# Recognition of a HicA-related protein by a nanobody

The target is a HicA-related toxin-antitoxin protein from Hyphomicrobiales, or possibly one domain of it.

Target sequence: MPLPGEDAGAPVPMSSKRLEKMRTNPRNDWTIEDIVKVCRDLGMNCHRPSSGSHYTVSSGFLVGALTVPYKRPIKPVYIRQLVSLADAHVRASSGGAGE

Starting nanobody (VHH): QVQLVESGGGSVQAGGSLRLSCAASGNTSSISSAGWFRQAPGKEREGVAALVTLIDTTYYADSVKGRFTVSLDNAKNTVYLQMNSLKPEDTALYYCAAGRRFSADILEYEWLFDYWGQGTQVTVSA

Here is the predicted structure of the unmutated complex.
Amino acid sequence: MPLPGEDAGAPVPMSSKRLEKMRTNPRNDWTIEDIVKVCRDLGMNCHRPSSGSHYTVSSGFLVGALTVPYKRPIKPVYIRQLVSLADAHVRASSGGAGE
Amino acid sequence: QVQLVESGGGSVQAGGSLRLSCAASGNTSSISSAGWFRQAPGKEREGVAALVTLIDTTYYADSVKGRFTVSLDNAKNTVYLQMNSLKPEDTALYYCAAGRRFSADILEYEWLFDYWGQGTQVTVSA
């Protein structure tokens, strides 16, 4: 039984260290593996369809999906979109209440 | 299956305004992005404006920034394109599009949109 005040029953609005590096330096040599790690850290879905050249990044709390080409390096504009999606995911997971 | 119906097109003089509407019906629960594309005679269709509600972001072609505004009325399942300061170069058939995916290149990637309207004509005279 977790101690009172720990994350039992309360969402944790956490950003991964990797996500914060992406936020501050989207022009770094980011790869699809980095995106997969961010998704794992935050509990987001990152999926390669059986056909196609793009990964799909989504959240179980949100409607919609970001489509990211997996050609290296990942363009900075997609890194910024990932950051925006991750922020929305964290907000949605933190209680599901409006705002 | 989603159906999109555009309205609000017409003829105006340069400098005028028009507001296009795109009403969505059917199974809209998975739609998270909507946009406006246009095709002038003899030209390829081009993206004009789009919105992605999931990340609260709007996108505009450079040629319409500051003049056009895309917006959404969730209660009516309707996307609008407010077009101000219209120019003859804005003359085109305007299409509404909707889908569940988005991208940084949303105005360039028509394949992101699963549903398309039949278009509404906008004509701007000098």
């Amino acid at each position: 039984m977790p101690l009172p005040g720990e994350d039992a029953g309360a969402p944790v609005p956490m950003s991964s260290k990797r996500l914060e590096k992406m936020r501050t330096n989207p022009r770094n040599d980011w790869t699809i593996e980095d995106i997969v790690k961010v998704c794992r850290d935050l509990g987001m879905n990152c999926h390669r369809p059986s056909s196609g050249s793009h990964y799909t990044v989504s959240s179980g709390f949100l409607v919609g999906a970001l489509t990211v080409p997996y050609k290296r390096p990942i363009k900075p504009v997609y890194i910024r979109q990932l950051v925006s999606l991750a922020d929305a995911h964290v907000r949605a997971s933190s209680g599901g209440a409006g705002e | 299956q989603v159906q999109l119906v555009e309205s609000g097109g017409g003829s105006v003089q340069a400098g005028g305004s028009l507001r296009l509407s795109c009403a969505a019906s059917g199974n809209t629960s998975s739609i998270s992005s909507a946009g406006w594309f246009r095709q002038a005679p003899g030209k390829e269709r081009e993206g004009v404006a789009a919105l992605v509600t999931l990340i609260d972001t709007t996108y505009y072609a450079d040629s319409v920034k500051g003049r056009f505004t895309v917006s959404l009325d969730n209660a009516k399942n309707t996307v609008y394109l407010q077009m101000n300061s219209l120019k003859p170069e804005d003359t085109a058939l305007y299409y509404c599009a909707a889908g569940r995916r988005f991208s940084a290149d949303i105005l360039e990637y028509e394949w992101l949109f699963d549903y398309w309207g039949q278009g509404t004509q906008v004509t701007v005279s000098a």

Residues are numbered sequentially along each chain, not by an antibody scheme. The site on the target comprises a loop (Leu62 to Gly64), a strand (Ala65 to Thr67) with nearby His54, and a helical face running from Val77 to Ala88. The binder's CDR1 lies by the loop, CDR2 spans loop and helix, and CDR3 meets both strand and helix.

All structures and outcomes here are computed predictions, and none comes from an experiment. Each mutant is made from the incumbent, the best design so far, and is compared with it.

## 1. I31L/I55L/A104T

Probably, I31L/I55L/A104T leaves the nanobody binding the target about as tightly as before. Binder position 31 only grazes target Val63 with either side chain. Position 55 shifts from target Ser84 and Leu85 to Gln81 and Ser84, while Thr104 keeps alanine's packing against target Val77 and Tyr78 but loses its backbone hydrogen bond to Gln81.

Nearby, binder Leu54 leaves target Gly64 and Leu85, and binder Phe102 picks up Gly64. The rearrangement brings no net gain, so the starting design remains the incumbent.

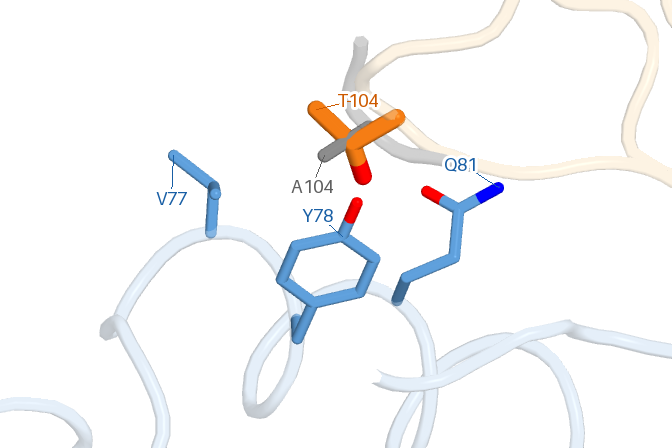
A104T beside target Val77, Tyr78 and Gln81, with the old side chain gray, the new one orange and target residues blue. The close-ups each come from a single predicted structure, whose polar contacts are dashed; the text counts only contacts that most of the models share.

## 2. S29T/F102L/A104Y

With S29T/F102L/A104Y, the binder's predicted hold on the target loosens greatly. In the incumbent, Phe102 pairs its backbone with target Ala65 and Thr67 and rests against Ala65, Leu66 and Gln81. Binder Ala104 sits against the helix, while Ser29 only skims the loop.

The mutant cannot be placed reliably and is dropped. Losing the ring or crowding the helix with tyrosine could be responsible, but the effects are not separated.

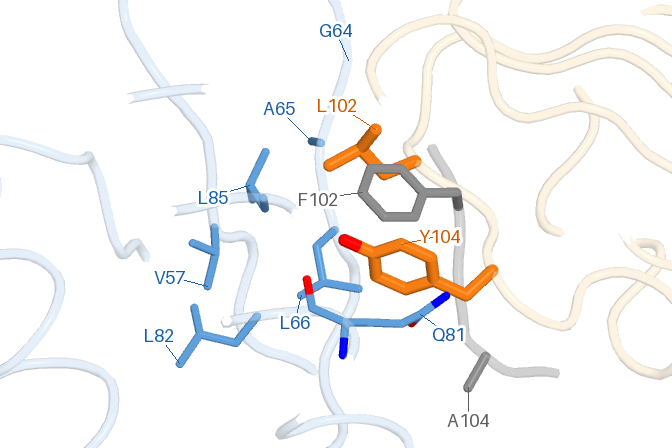
F102L and A104Y laid onto the earlier design's pose, near target Ala65, Leu66, Gln81 and Leu85.

## 3. S32Y

If S32Y is made in this binder, predicted binding goes down sharply. The small Ser32 lies against target Val63, and with tyrosine no dependable bound arrangement emerges. There is probably too little room beside the loop for an aromatic ring. Serine stays.

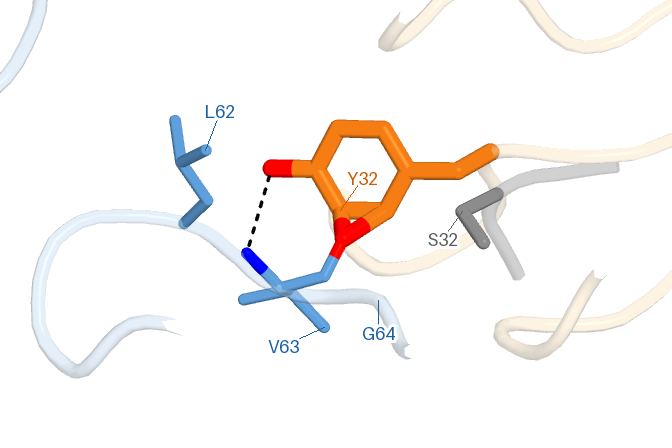
S32Y beside target Leu62, Val63 and Gly64.

## 4. Y59S/R101Y/A104I

On evaluation, Y59S/R101Y/A104I hurts predicted binding. The incumbent's Tyr59 hydrogen-bonds to target Gln81, its Arg101 brushes the strand, and its Ala104 meets target Val77 and Tyr78. Serine may be too short to reach Gln81, or isoleucine may fit the helix poorly. The mutant's placement is too uncertain to decide, and none of the changes is kept.

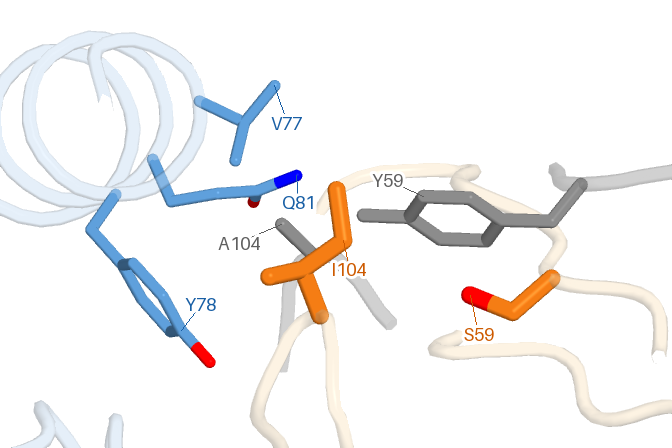
A104I and Y59S with target Val77, Tyr78 and Gln81.

## 5. S32V/I55Q/A104V

S32V/I55Q/A104V probably leaves the nanobody binding less tightly. It puts branched side chains where small ones met target Val63, Val77 and Tyr78, and a polar amide where binder Ile55 lay against target Ser84 and Leu85. Any of these could disturb the fit, and there is no trustworthy complex to inspect. The incumbent stands.

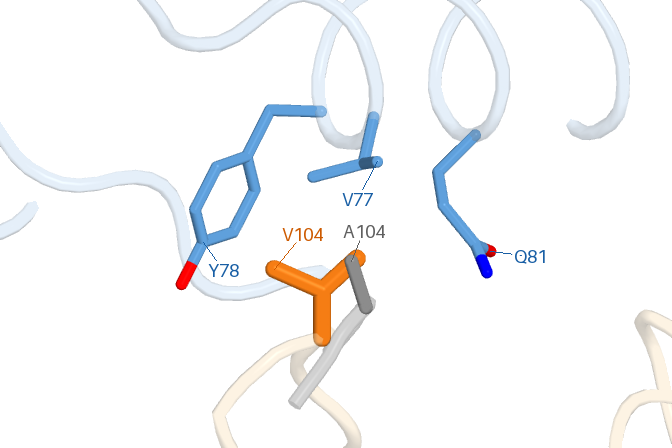
A104V with target Val77, Tyr78 and Gln81.

## 6. S32V

With S32V alone, the modelled hold on the target loosens. Valine might seem a natural hydrophobic partner for target Val63, which serine contacts, yet the binder no longer settles into a clear position. Branching close to the backbone may crowd the loop. The change is rejected, and it could account for the preceding loss by itself.

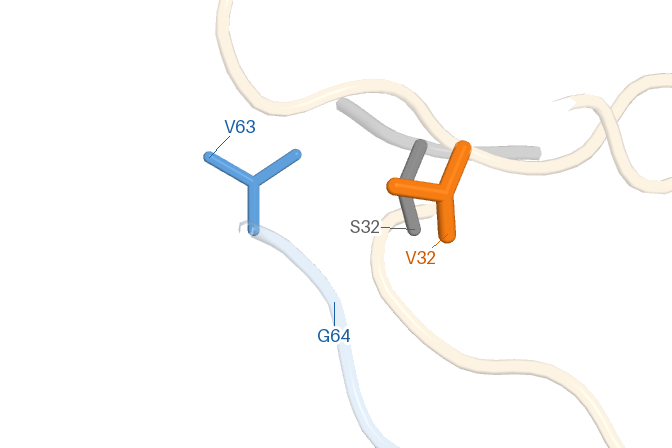
S32V beside target Val63 and Gly64.

## 7. F102I

If F102I is introduced, predicted binding goes down. Binder Phe102 lies between the target's strand and Gln81 of the helix, and its replacement leaves the binding mode uncertain. Isoleucine is also hydrophobic, so the loss suggests a need for the reach or flat shape of the ring, which is retained.

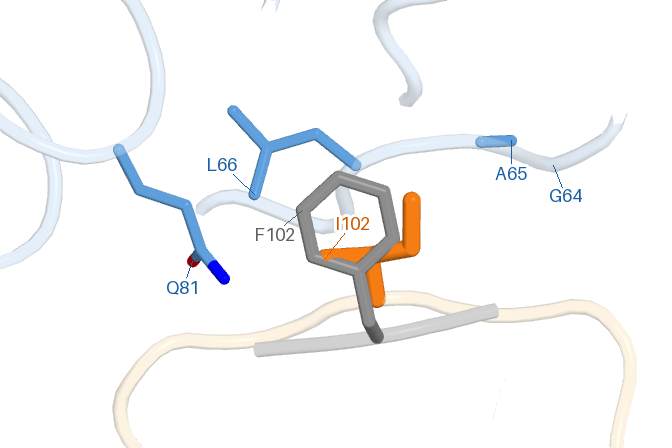
F102I with target Gly64, Ala65, Leu66 and Gln81.

## 8. D105R

D105R is computed to hurt binding. Binder Asp105 hydrogen-bonds to target Tyr78, whereas the mutant's contacts cannot be assigned with confidence. Arginine replaces a short acceptor with a long cation near target Lys75, so a lost bond and charge repulsion are both plausible causes. Aspartate stays.

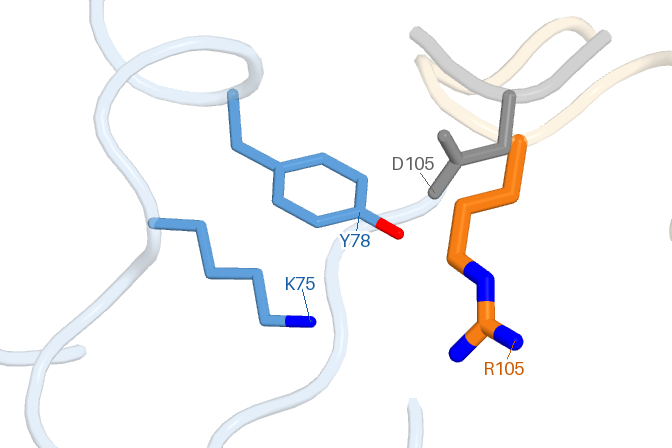
D105R near target Lys75 and Tyr78.

## 9. F102V

Probably, F102V leaves the nanobody binding less tightly. Phenylalanine's packing against target Ala65, Leu66 and Gln81 gives way to an ill-defined complex. Valine is branched like isoleucine and shorter still, so it presumably also underfills the space. The starting design remains the incumbent.

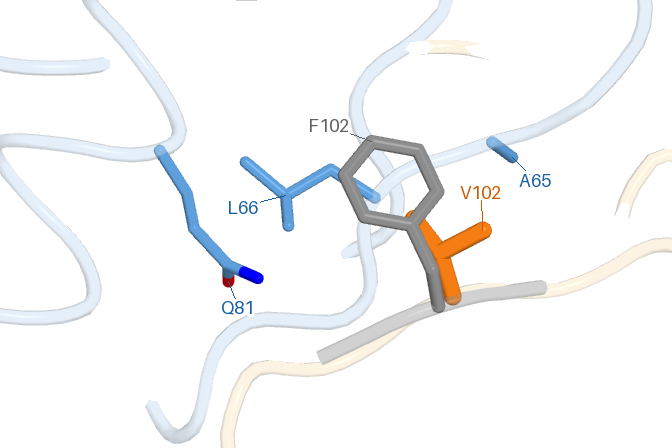
F102V with target Ala65, Leu66 and Gln81.

## 10. A104P

With A104P, the binder's predicted hold tightens greatly. Proline preserves alanine's contacts with target Val77 and Tyr78, and it packs against Gln81 where alanine made a backbone hydrogen bond.

Proline has no amide hydrogen to donate, but its ring offers compact nonpolar surface and restricts the backbone. A closer fit to the helix, or a CDR3 already held in its bound shape, may outweigh the lost bond. This mutant becomes the incumbent.

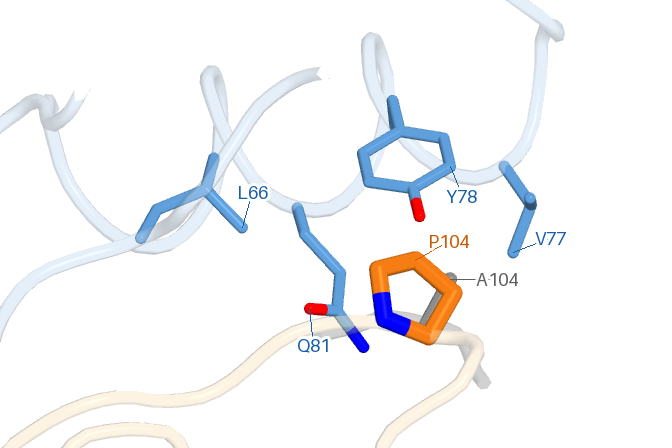
A104P with target Leu66, Val77, Tyr78 and Gln81.

## 11. S29R/Y59F/F102L

If S29R/Y59F/F102L is made in the new incumbent, expected binding falls steeply. Binder Ser29 is marginal to target Val63, but Y59F removes the hydroxyl that can bond to target Gln81, and F102L removes the ring lying against Gly64, Ala65, Leu66 and Gln81.

The mutant yields no reliable complex and is discarded. Both mutants containing F102L fare badly, which casts suspicion on leucine without isolating it.

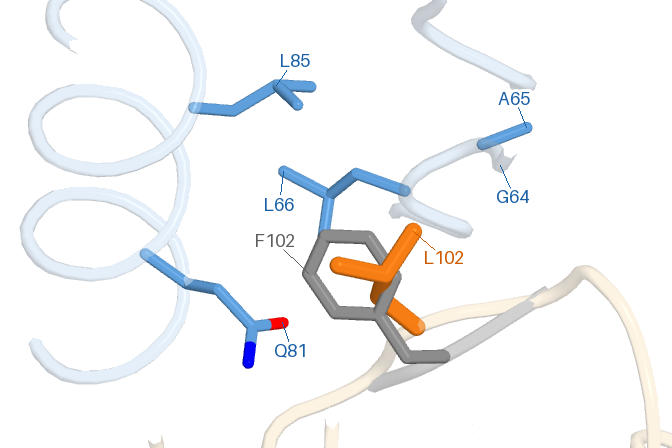
F102L among target Gly64, Ala65, Leu66, Gln81 and Leu85.

## 12. L54V

On evaluation, L54V helps predicted binding. Binder Leu54 contacts target Leu62, Gly64 and Leu85, and valine keeps both leucines while exchanging Gly64 for Val63. The neighbouring binder residue Ile55 also regains contact with target Leu85. The shorter side chain may let CDR2 settle more closely onto this hydrophobic patch. L54V joins A104P in the incumbent.

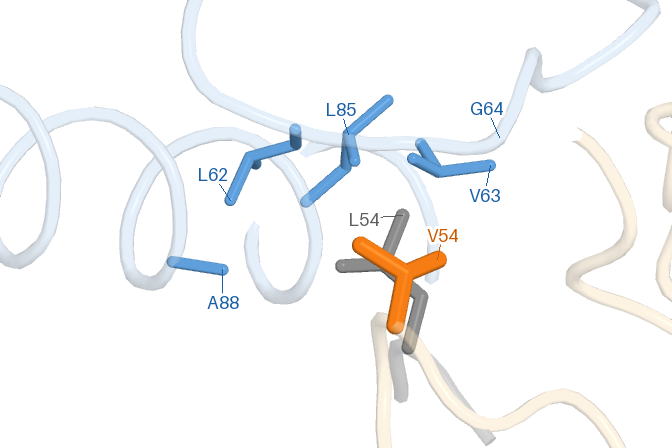
L54V with target Leu62, Val63, Gly64, Leu85 and Ala88.

## 13. R101K

R101K probably leaves the nanobody binding about as tightly. Arginine only brushes target Ala65 and Thr67, whereas lysine rests against Thr67. Both side chains are long, flexible and positive, which may explain why the closer contact makes little difference. The incumbent keeps arginine.

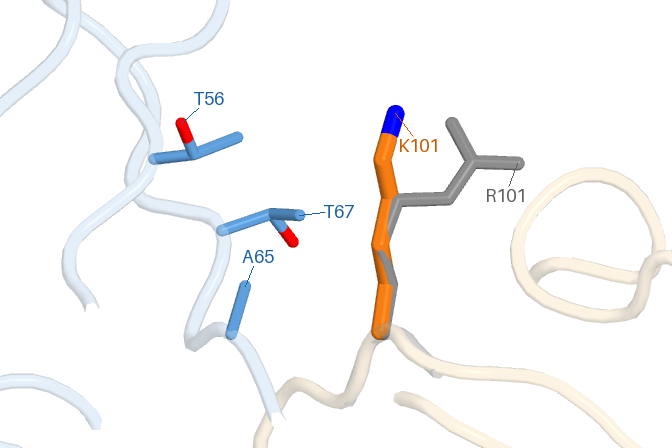
R101K near target Thr56, Ala65 and Thr67.

## 14. S32A

With S32A, the modelled hold is essentially unchanged. Alanine lies against target Val63 just as serine does. Taken with the valine and tyrosine results, this suggests that small size matters here and the hydroxyl is dispensable. The change is not carried forward.

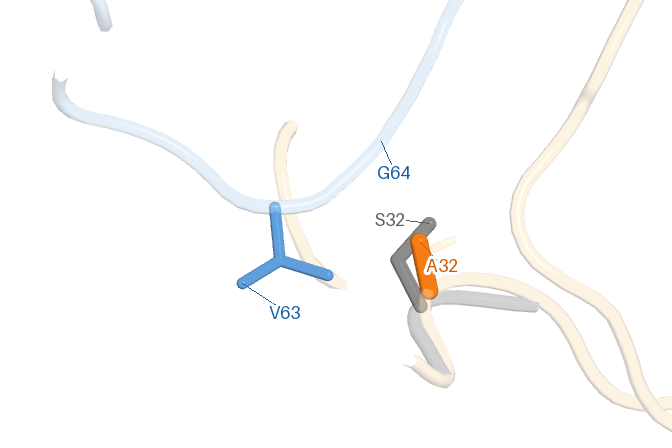
S32A beside target Val63 and Gly64.

## 15. S30T

If S30T is made, predicted binding stays about level. Serine and threonine alike make only glancing contact with target Val63, so the added methyl group probably finds little to engage at this edge of the interface. The incumbent is unchanged.

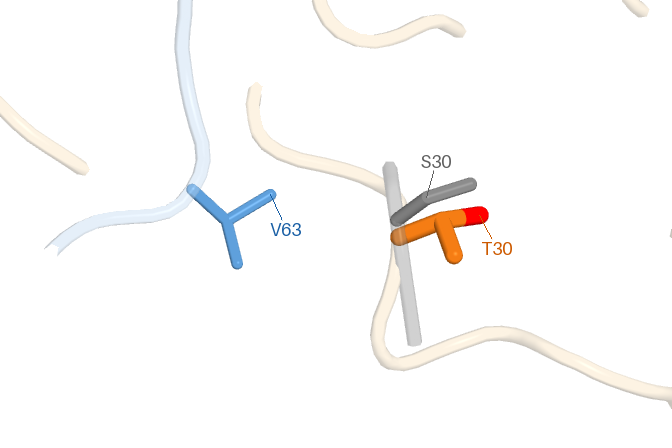
S30T near target Val63.

## 16. F102T/S103L/P104I

F102T/S103L/P104I is computed to hurt binding severely. The binder gives up the ring between strand and helix, the Ser103 hydroxyl that bonds to target Tyr78, and the proline against target Val77, Tyr78 and Gln81. No convincing complex remains, and the mutant is rejected. Earlier single changes implicate binder positions 102 and 104, but their shares here are unknown.

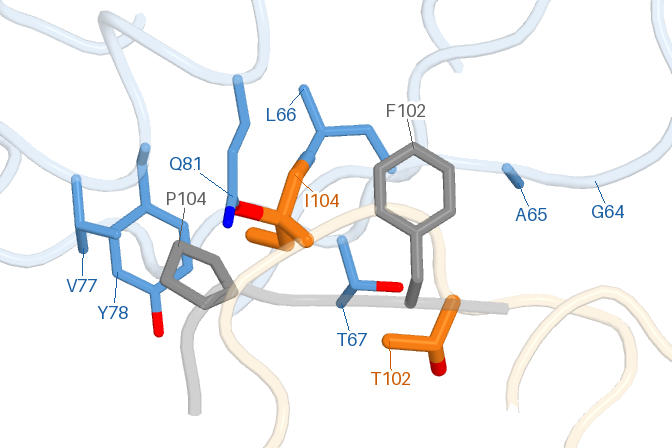
F102T and P104I with target Gly64 to Thr67, Val77, Tyr78 and Gln81.

## 17. F102I

F102I, now made alongside valine 54 and proline 104, probably leaves the nanobody binding far less tightly. This time the new contacts can be read. Isoleucine maintains the backbone pairing with target Ala65 and Thr67 and most of the packing, but lacks phenylalanine's contact with Leu85.

A new backbone hydrogen bond between binder Ser103 and target Gln81 does not compensate. Strand pairing appears to need the support of a side chain that reaches across to the helix, and phenylalanine stays.

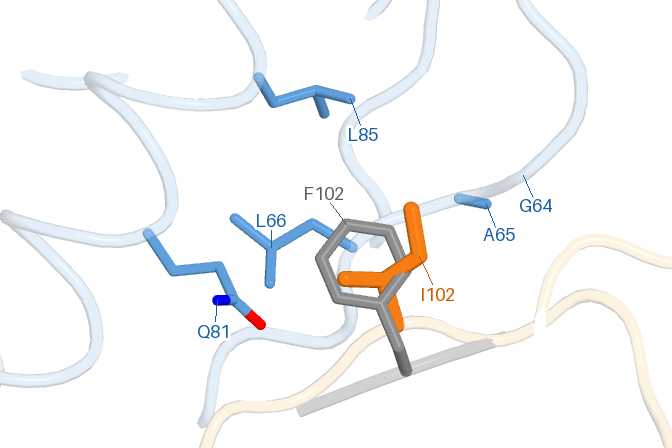
F102I among target Gly64, Ala65, Leu66, Gln81 and Leu85.

## 18. I55E

With I55E, the predicted hold loosens greatly. Binder Ile55 covers target Gln81, Ser84 and Leu85. Glutamate packs only against Ser84, although it hydrogen-bonds to the Leu85 backbone, and binder Val54 loses its own contact with that leucine. The new bond probably cannot repay the cost of lost packing and of placing a charge on a largely nonpolar surface. The change is rejected.

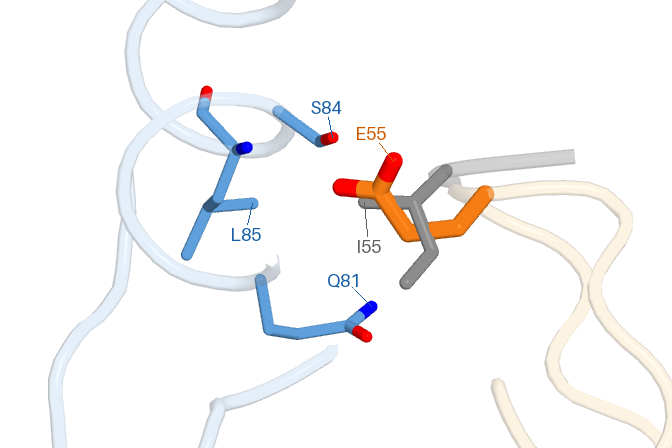
I55E beside target Gln81, Ser84 and Leu85.

## 19. A34L/I55L/Y109E

If A34L/I55L/Y109E is made, predicted binding goes up. Binder Glu109 hydrogen-bonds to target Tyr78, which the original tyrosine scarcely reached. Binder Leu55 retains isoleucine's contacts with target Gln81, Ser84 and Leu85, although its neighbour Val54 loses Leu85. Binder position 34 has no persistent contact before or after.

The new hydrogen bond is a plausible source of the gain, but altered packing or an indirect effect of A34L cannot be excluded. All three changes are kept.

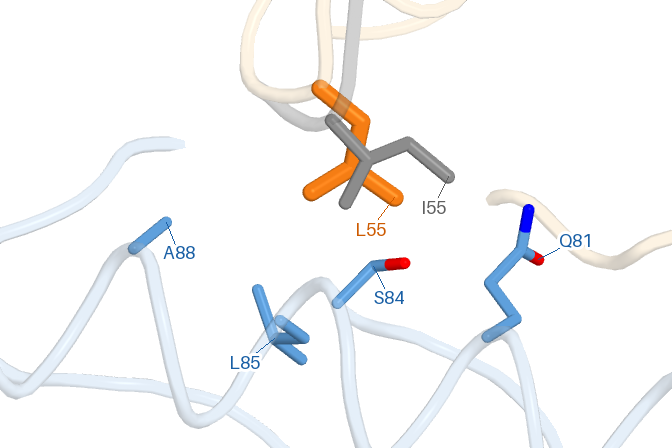
I55L with target Gln81, Ser84, Leu85 and Ala88.

## The resulting design

The best design overall carries A34L/L54V/I55L/A104P/Y109E. It is predicted to bind far better than the starting nanobody, and its interface is modelled with confidence.

Final sequence: QVQLVESGGGSVQAGGSLRLSCAASGNTSSISSLGWFRQAPGKEREGVAALVTVLDTTYYADSVKGRFTVSLDNAKNTVYLQMNSLKPEDTALYYCAAGRRFSPDILEEEWLFDYWGQGTQVTVSA

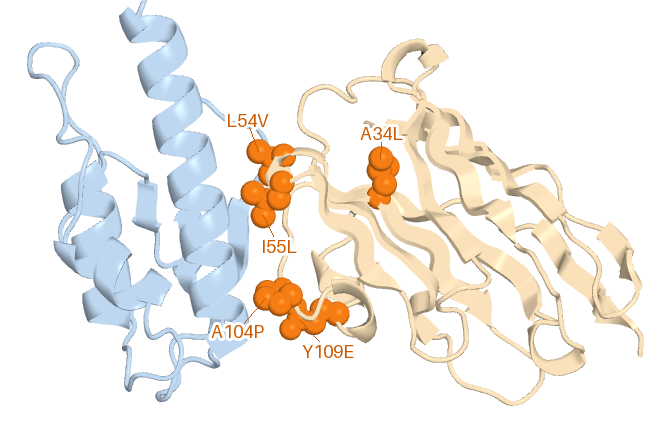
The whole final complex, with the target pale blue, the binder pale orange and side chains that differ from the start as orange spheres.

## What the target asks of a binder

The predictions favour a CDR3 that joins strand to helix. Binder Arg100 and Phe102 pair their backbones with the target strand, and the phenylalanine also spans target Leu66, Gln81 and Leu85. Proline at binder position 104, against target Val77, Tyr78 and Gln81, gives the largest gain.

Around this core, binder Asp105 and Glu109 hydrogen-bond to target Tyr78, and the aspartate forms a salt bridge with target Lys75. Binder Tyr59 bonds to target Gln81, and binder Trp111 covers target His54 and Thr67. Of these supporting binder residues, only Asp105 is tested alone.

In CDR2 the predictions favour aliphatic side chains: valine at 54, and isoleucine or leucine at 55. In CDR1 they favour serine or alanine at 32, facing target Val63. Conservative changes at binder positions 30 and 101 make little difference. The predictions argue against branching or bulk at 32, a negative charge at 55, arginine at 105, and smaller aliphatic substitutes for the ring at 102.